# A helical minibinder against a phage head closure protein

The binder covered a face of the phage head closure protein from Tissierellia made of several strands, bordered by loops and a short helical segment. Aromatic and aliphatic side chains lay across this surface, interspersed with charged ones. The 88-residue binder had three helices, with helix 2 supplying most of the starting contacts.

Target sequence: MTYDCEVLLIKAVNAVDEGGDTIQTETERSVLASKLDYRSKEFYQAFTNGLKPSITFAVNKYEYDNERVLKFEDDRYKIIDVYPVKAKDESEFESLALLCEAVV

Starting binder sequence: SFNDLSPEEKEKHYREAVKFHVDVAKKAIKELTKKGASKEEKSRALLIIANRMQAAVDNLPEEPDPAADEILEEGFKQLKEILKEVLQ

Folding the sequences together gives this model.
């Protein structure tokens, strides 16, 4: 697996503005990812016809801190599912798949 | 570590992973049939189902495993029946 994509993992954090009020801001953290392909196009087409575009990325599990949003190529995606990638060799043992739904 | 597992332990790991992914897909099927589910909730459930069934297929043991095959086949069968009702 080649980690040749960059995604920005986004986390909301609380901050204090000049007036002392709590506001919500965002932090971005760049990580390398691999774009995963669907193996069963027939089932994917049946299930996803008319749905929002989705992309599944693999990231190292130590790079993921339960973010719910990421950016890829300047587009925002909501992370709607997280699960382990099958270990094919030692280098892939600690990868997580992030199912990402496009935000319009 | 994964490399320390015997061949038999690796195959058991894969079978359990297949079941885990199918079980998550089955829970997402419930979201499709839940009364009052929004269009967005149904759309998200469909994406999760598609991805989890693919993950289950990816985790099939290299050697044929009837138990893993049965889990996967039952999951697809259940999903196909529900999708006929939902997607029309």
């Amino acid at each position: 697996m080649t980690y040749d994509c960059e995604v920005l993992l986004i986390k909301a954090v609380n901050a204090v503005d000049e007036g002392g009020d709590t506001i919500q801001t965002e932090t971005e953290r760049s990580v390398l990812a691999s774009k995963l392909d669907y193996r069963s196009k027939e089932f994917y087409q049946a299930f996803t016809n008319g749905l929002k575009p989705s992309i599944t990325f693999a990231v190292n599990k130590y790079e993921y801190d339960n973010e719910r949003v990421l950016k890829f190529e300047d587009d925002r995606y909501k992370i709607i599912d997280v699960y382990p990638v099958k270990a094919k060799d030692e280098s892939e043992f600690e990868s997580l798949a992030l199912l990402c739904e496009a935000v319009v | 570590s994964f490399n320390d597992l015997s061949p038999e332990e690796k195959e058991k790991h894969y079978r359990e992973a297949v079941k885990f992914h199918v079980d998550v897909a089955k829970k997402a099927i419930k979201e499709l049939t839940k009364k009052g589910a929004s269009k967005e909730e149904k759309s998200r459930a469909l994406l999760i189902i598609a991805n989890r069934m693919q993950a289950a297929v990816d985790n099939l043991p290299e050697e044929p495993d009837p138990a893993a095959d049965e889990i996967l086949e039952e999951g697809f069968k259940q999903l196909k029946e529900i999708l006929k009702e939902v997607l029309q």

Every structure, and every gain, loss or lack of change, was a computational estimate rather than a measurement. Each mutant was made from the parent sequence, meaning the best design up to that point.

## Helix 2 and the surface beneath it

The replacement N51→H altered a helix 2 asparagine that hydrogen-bonded to target Y38, T56 and Y83 and rested against Y38 and L99. The mutant was predicted to bind worse. Histidine kept target T56 and L99 but traded Y38 and Y83 for Y44 and S54, suggesting that the ring fitted this polar site less well than the smaller amide.

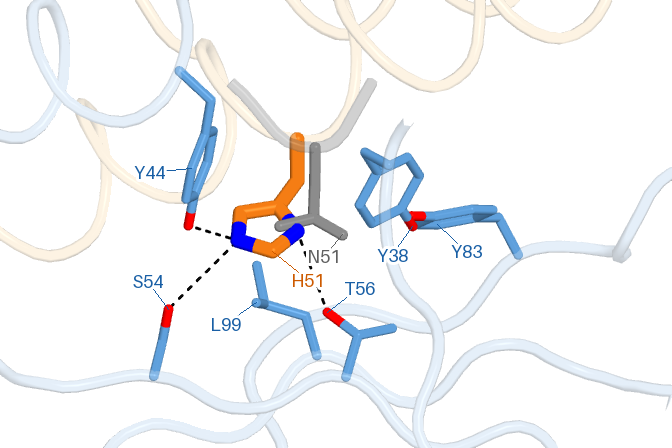
N51→H, with the old side chain gray, the new one orange, and target Y38, Y44, S54, T56, Y83 and L99 blue. Here and below, any dashes link polar atoms that lie close in one sampled model; some don't hold up in repeat predictions, and the text doesn't count them.

Binder I49 lay against target F47, and I49→L left predicted binding about the same. Leucine made no steady target contact. Binder Q54 gained a hydrogen bond to the target S40 backbone while binder N51 lost its packing with target Y38, changes that may have offset each other.

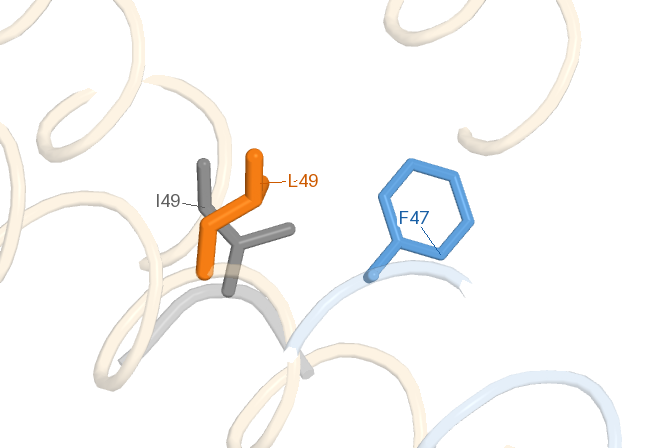
I49→L beside target F47.

D58→N removed the charge from a residue that formed a salt bridge with target R39 and a backbone hydrogen bond with K86. The effect was computed to be neutral. Only the backbone bond survived, so the salt bridge appeared dispensable.

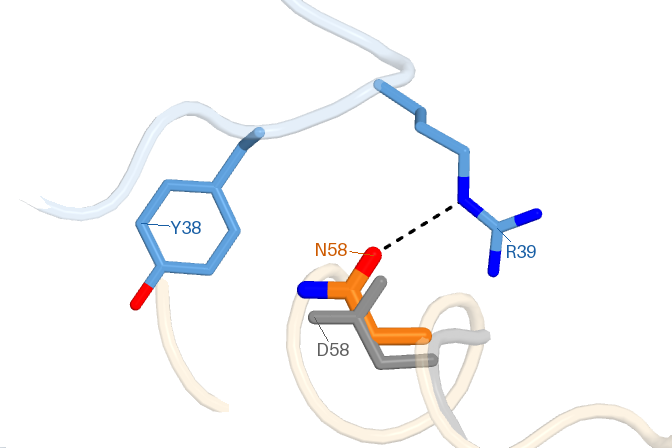
D58→N with target Y38 and R39.

Early in helix 2, E40→Y replaced a glutamate that paired with target K52 but sat near the like-charged target E101. This mutant was less likely to bind, by the model. Tyrosine only grazed K52, and binder R44 lost its salt bridge to E101. Losing both ion pairs probably outweighed any relief from repulsion.

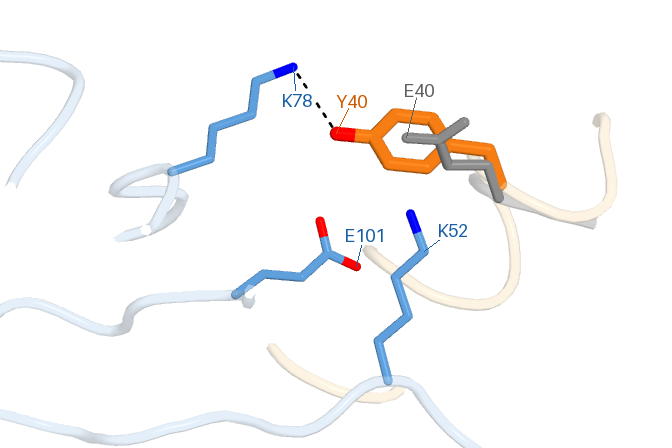
E40→Y near target K52, K78 and E101.

## The flanking helices and the strand around target Y83

V24→A and L79→E were made together, still on the starting sequence. V24 in helix 1 had no steady target contact, while L79 in helix 3 touched target F47. The pair was computed to be favorable and entered the parent sequence. A24 also lacked a steady contact, whereas E79 formed a salt bridge with target R39. Charge pairing may have compensated for lost contacts with target F47 and Y38, but neither replacement was tested alone.

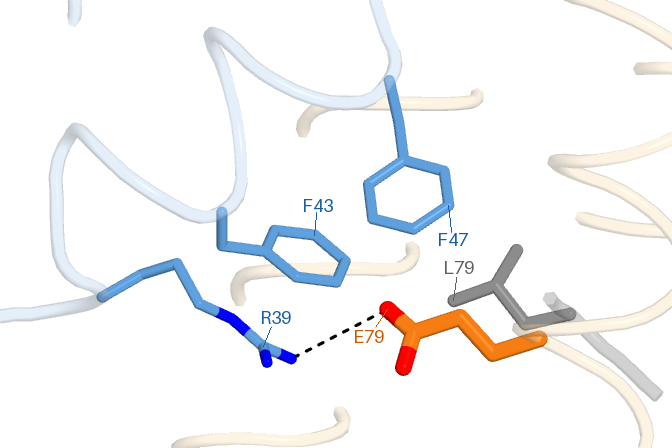
L79→E with target R39, F43 and F47.

In helix 1, H21→W enlarged a side chain that leaned on target Y83. It was predicted to diminish binding greatly. The binder could no longer be placed with confidence, so crowding by the larger indole remained only a plausible explanation.

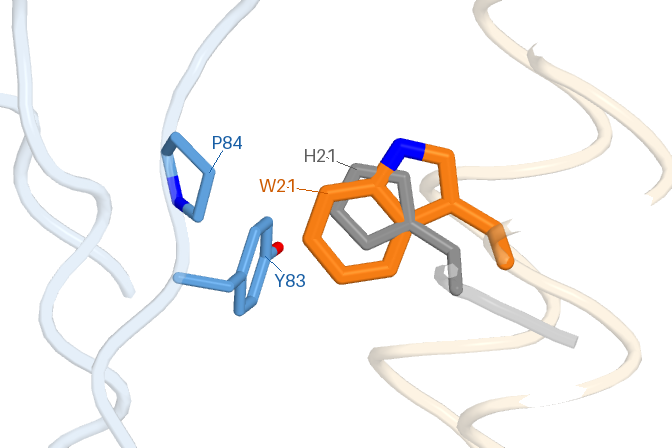
H21→W beside target Y83 and P84.

R52→N shortened a helix 2 arginine that formed a salt bridge with target D81 and lay along Y83. By the model, the mutant was far less likely to bind. No reliable bound arrangement emerged. Asparagine presumably lacked both the charge and the reach to serve those partners.

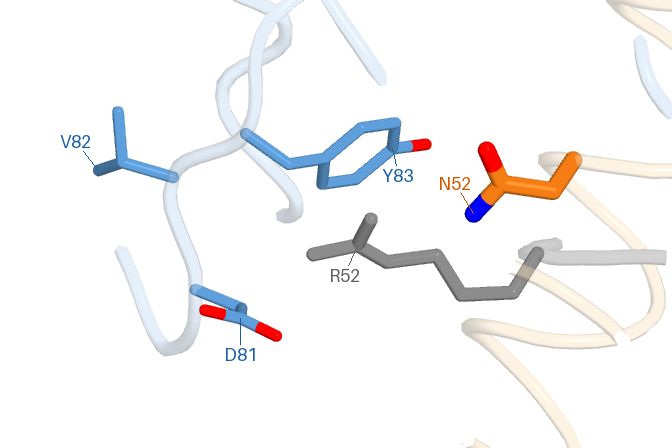
R52→N with target D81, V82 and Y83.

## The N-terminal region and the middle of helix 2

In the binder's opening loop, F2→L replaced a ring that only brushed target A87. Predicted binding was essentially unchanged, and the parent sequence was retained. Leucine found no steady partner and binder N3 lost touch with target D89, suggesting that these peripheral contacts contributed little here.

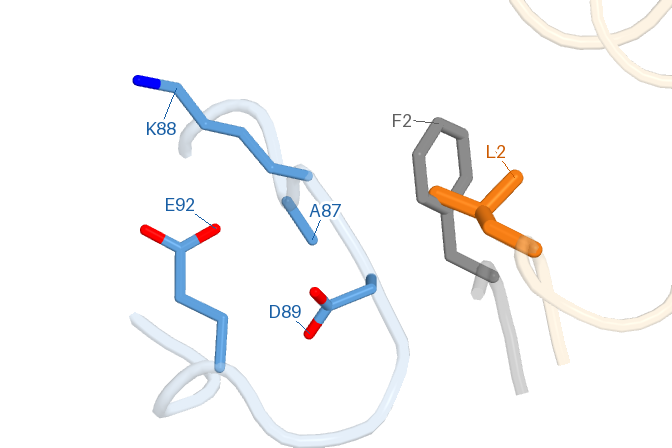
F2→L near target A87, K88, D89 and E92.

Q54→M changed a helix 2 glutamine that rested on target Y38. It was predicted to boost binding and was carried forward. Methionine touched target Y38 and S40, and binder A55 and D58 also settled against Y38. A flexible, nonpolar side chain probably suited the aromatic surface better than an amide.

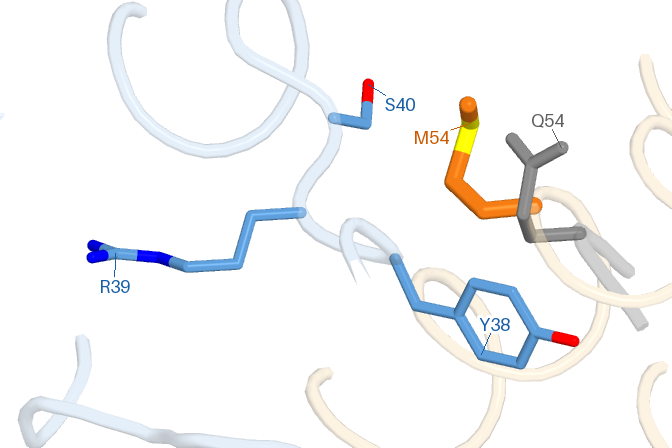
Q54→M with target Y38, R39 and S40.

Binder H13, in helix 1, made glancing contact with target A87. H13→F was computed to make little difference and was not kept. Phenylalanine had no steady target contact, so its added hydrophobicity apparently went unused.

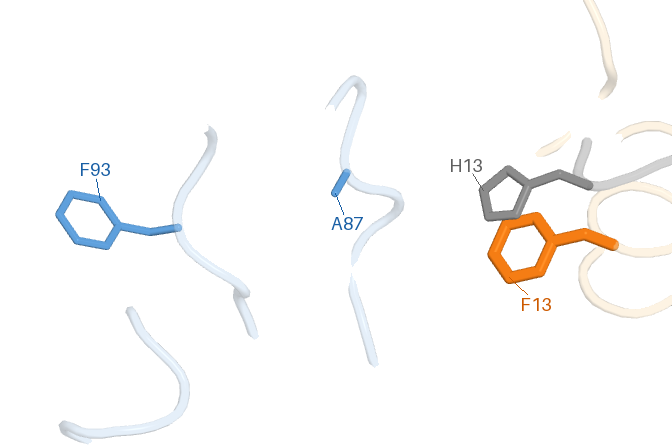
H13→F near target A87 and F93.

N51→H was tried again on the updated parent sequence, where asparagine hydrogen-bonded to target T56 and Y83 and touched Y38 and L99. The replacement was computed to be unfavorable. Histidine retained only T56 and L99, and binder A55 and D58 each lost an interaction with target Y38. Gains at target A87 and F47 seemingly could not make up for disturbing the tyrosines.

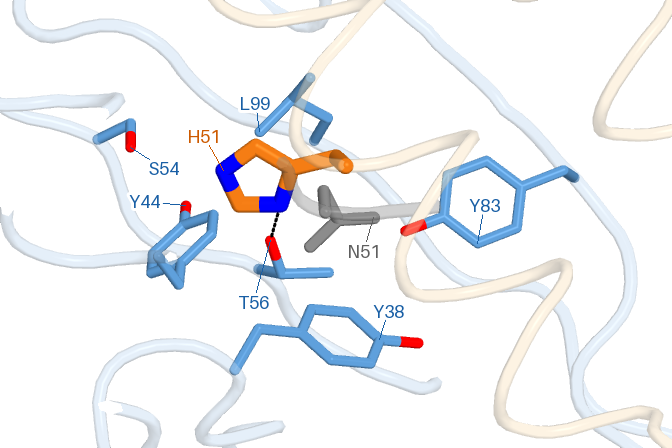
N51→H among target Y38, Y44, S54, T56, Y83 and L99.

The next mutant combined A50→M, at an alanine touching target F43, with N51→H at the same polar site. It was predicted to bind worse than the parent sequence. Methionine reached target Y44, but histidine kept only its packing with L99, without hydrogen bonds to the target. Since N51→H was unfavorable alone, methionine evidently failed to rescue it.

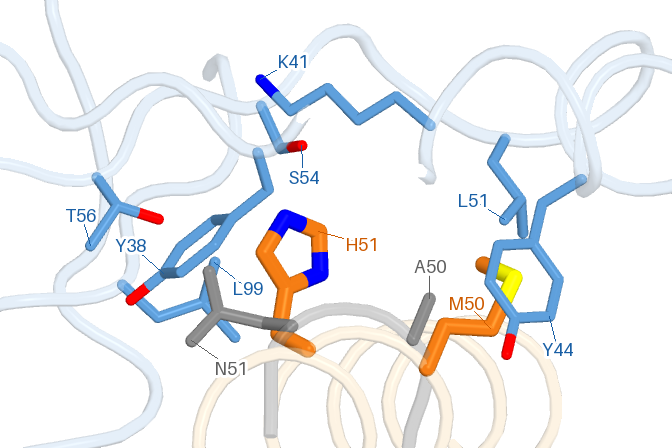
A50→M and N51→H with target residues including Y38, Y44, T56 and L99.

E11→Q neutralized a helix 1 glutamate that had no steady target contact. The mutant was more likely to bind, by the model, and became the parent sequence. Glutamine made no steady contact either, but binder K10 formed a salt bridge with target D89, while binder F2 and N3 met target A87 and D89, respectively. Removing a neighboring negative charge may have freed K10 to engage this loop.

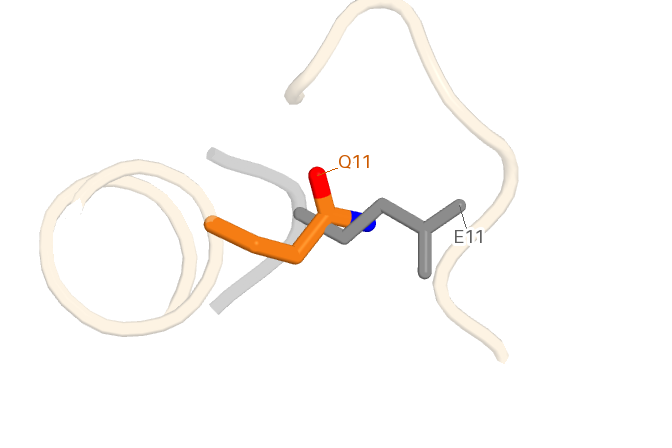
E11→Q, with no target residue near enough to be drawn.

## Around target F43, F47 and L51

At the end of helix 3, L87→W enlarged a leucine nestled against target A46 and F47. This was predicted to diminish binding. Tryptophan only skimmed A46, and although helix 2 gained some packing, the newly acquired contacts with target A87 and D89 disappeared. The bulky ring may have shifted the whole binder.

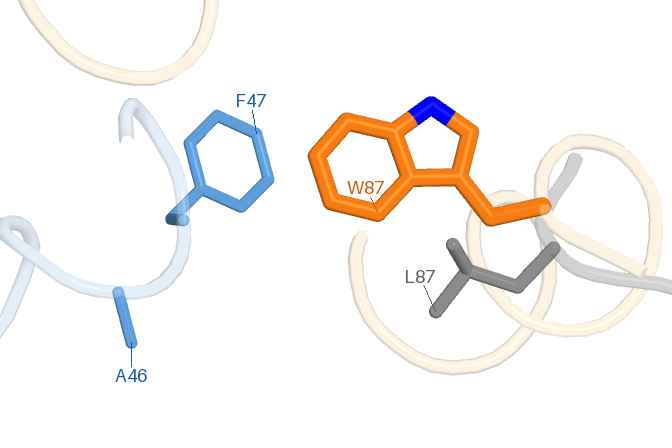
L87→W near target A46 and F47, with the old binder overlaid on the new pose.

F20→L and L46→R came together. F20 in helix 1 lightly touched target Y83 and P84, while L46 in helix 2 sat among target F43, F47 and L51. The combination was computed to be unfavorable. L20 rested on P84, and R46 hydrogen-bonded to the target F47 and N49 backbones but gave up F43. Placing a charge in this nonpolar patch may have been costly, though the two effects could not be separated.

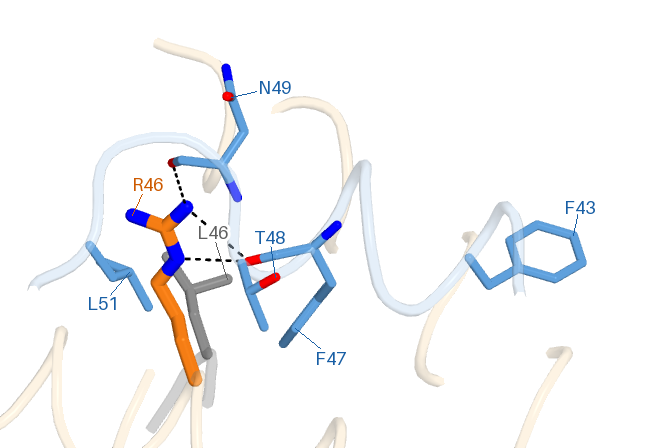
L46→R with target F43, F47, T48, N49 and L51.

L47→W replaced a helix 2 leucine seated against target L51, S54 and I80. The mutant was predicted to bind worse. Tryptophan lost I80 but added target R39, Y44 and E101, plus a hydrogen bond to the K52 backbone. These broader contacts did not readily explain the result, though leucine's fit against I80 may have mattered.

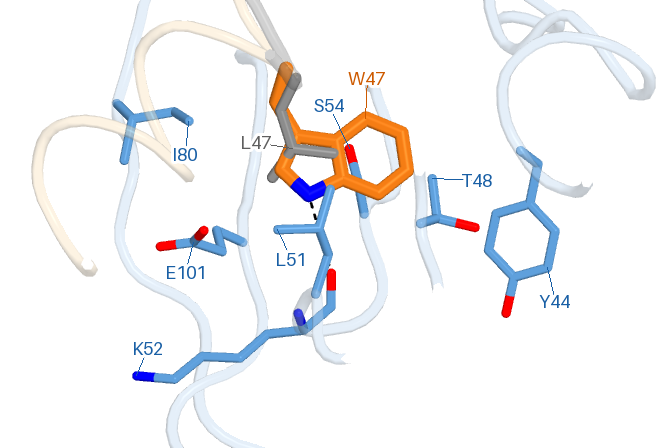
L47→W among target residues including Y44, L51, K52, S54, I80 and E101.

In helix 3, L83→K put a charge where leucine had contacted target F43 and F47. By the model, binding became less likely. Lysine still touched F47 and hydrogen-bonded to the target A46 and F47 backbones, but it lost F43, and binder K10 lost its salt bridge. The aromatic pair seemed to prefer a nonpolar partner here.

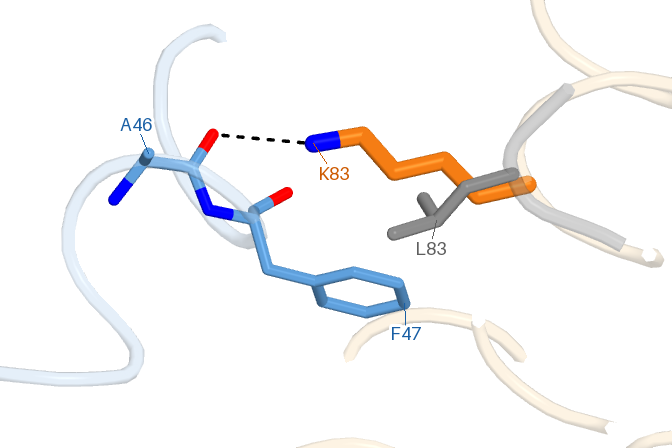
L83→K near target A46 and F47, with the old binder overlaid on the new pose.

A50→G removed a helix 2 methyl group that pressed against target F43. The replacement was predicted to diminish binding. Glycine scarcely reached target Y38 and F43, and several contacts with the target's A87–D89 loop were lost. Poorer packing and glycine's low helix propensity were both plausible causes.

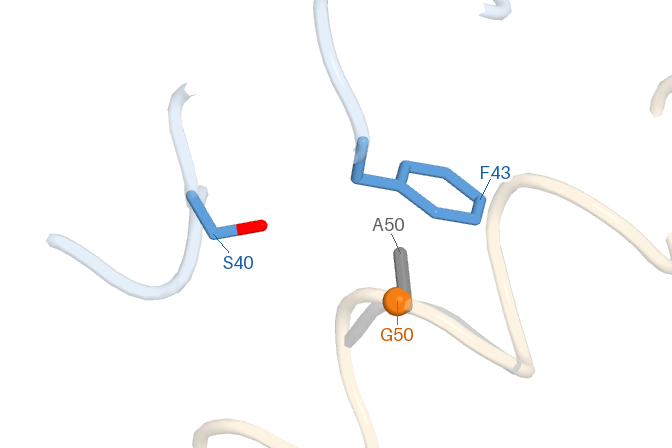
A50→G beside target S40 and F43.

I49→M altered a helix 2 residue with no steady target contact in the parent sequence. It was computed to be strongly unfavorable. Methionine also lacked a steady partner, while binder L46 and L83 lost target F43 and binder A55 lost target Y38. Contacts were gained at target I80 and V82. Altered packing within the binder was possible, but the contacts did not explain so large an effect.

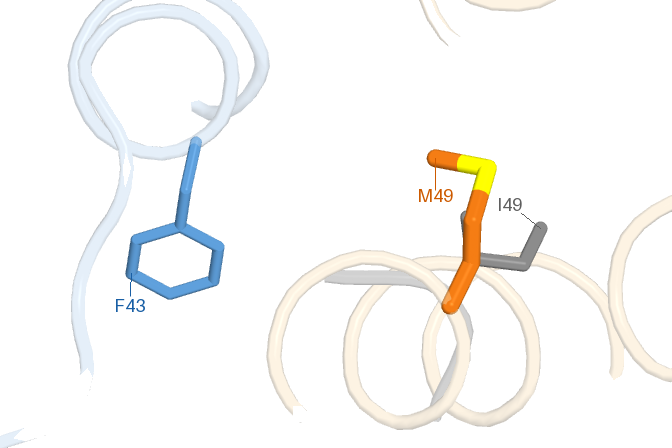
I49→M near target F43.

## The whole interface

The best design carried E11→Q, V24→A, Q54→M and L79→E. It was predicted to bind far better than the starting design, and its interface was modelled with confidence.

Final binder sequence: SFNDLSPEEKQKHYREAVKFHVDAAKKAIKELTKKGASKEEKSRALLIIANRMMAAVDNLPEEPDPAADEILEEGFKQEKEILKEVLQ

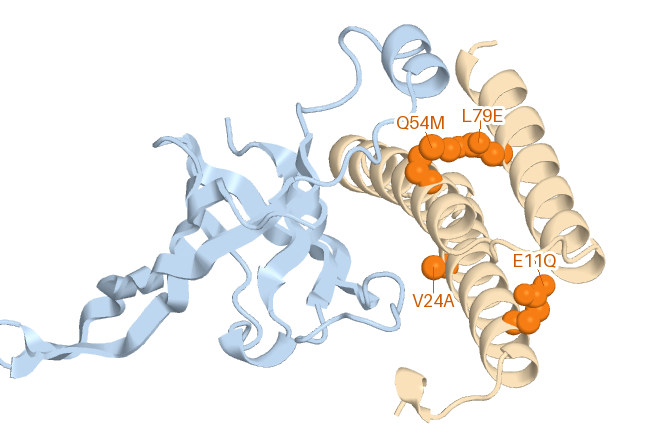
The final complex, with the target pale blue, the binder pale orange, and side chains that differ from the start as orange spheres.

The predictions favored a binder anchored by helix 2. They supported a small amide at position 51 for hydrogen bonds to target T56 and Y83, arginine at 52 for target D81 and Y83, and methionine at 54 against target Y38. Leucines at 47, 83 and 87, probably leucine at 46, and alanine at 50 suited the nonpolar surface around target F43, F47, L51 and I80.

At the edges, the model preferred glutamate at 40 opposite target K52, and neutral glutamine at 11 beside the lysine that paired with target D89. Alanine at 24 and glutamate at 79 were supported only as a pair. The predictions argued against tryptophan at 21, 47 or 87, histidine at 51, glycine at 50, lysine at 83, and methionine at 49, where leucine had been tolerated in the starting design. Overall, they favored side chains matched in size and polarity to their sites over ones that merely reached more of the target.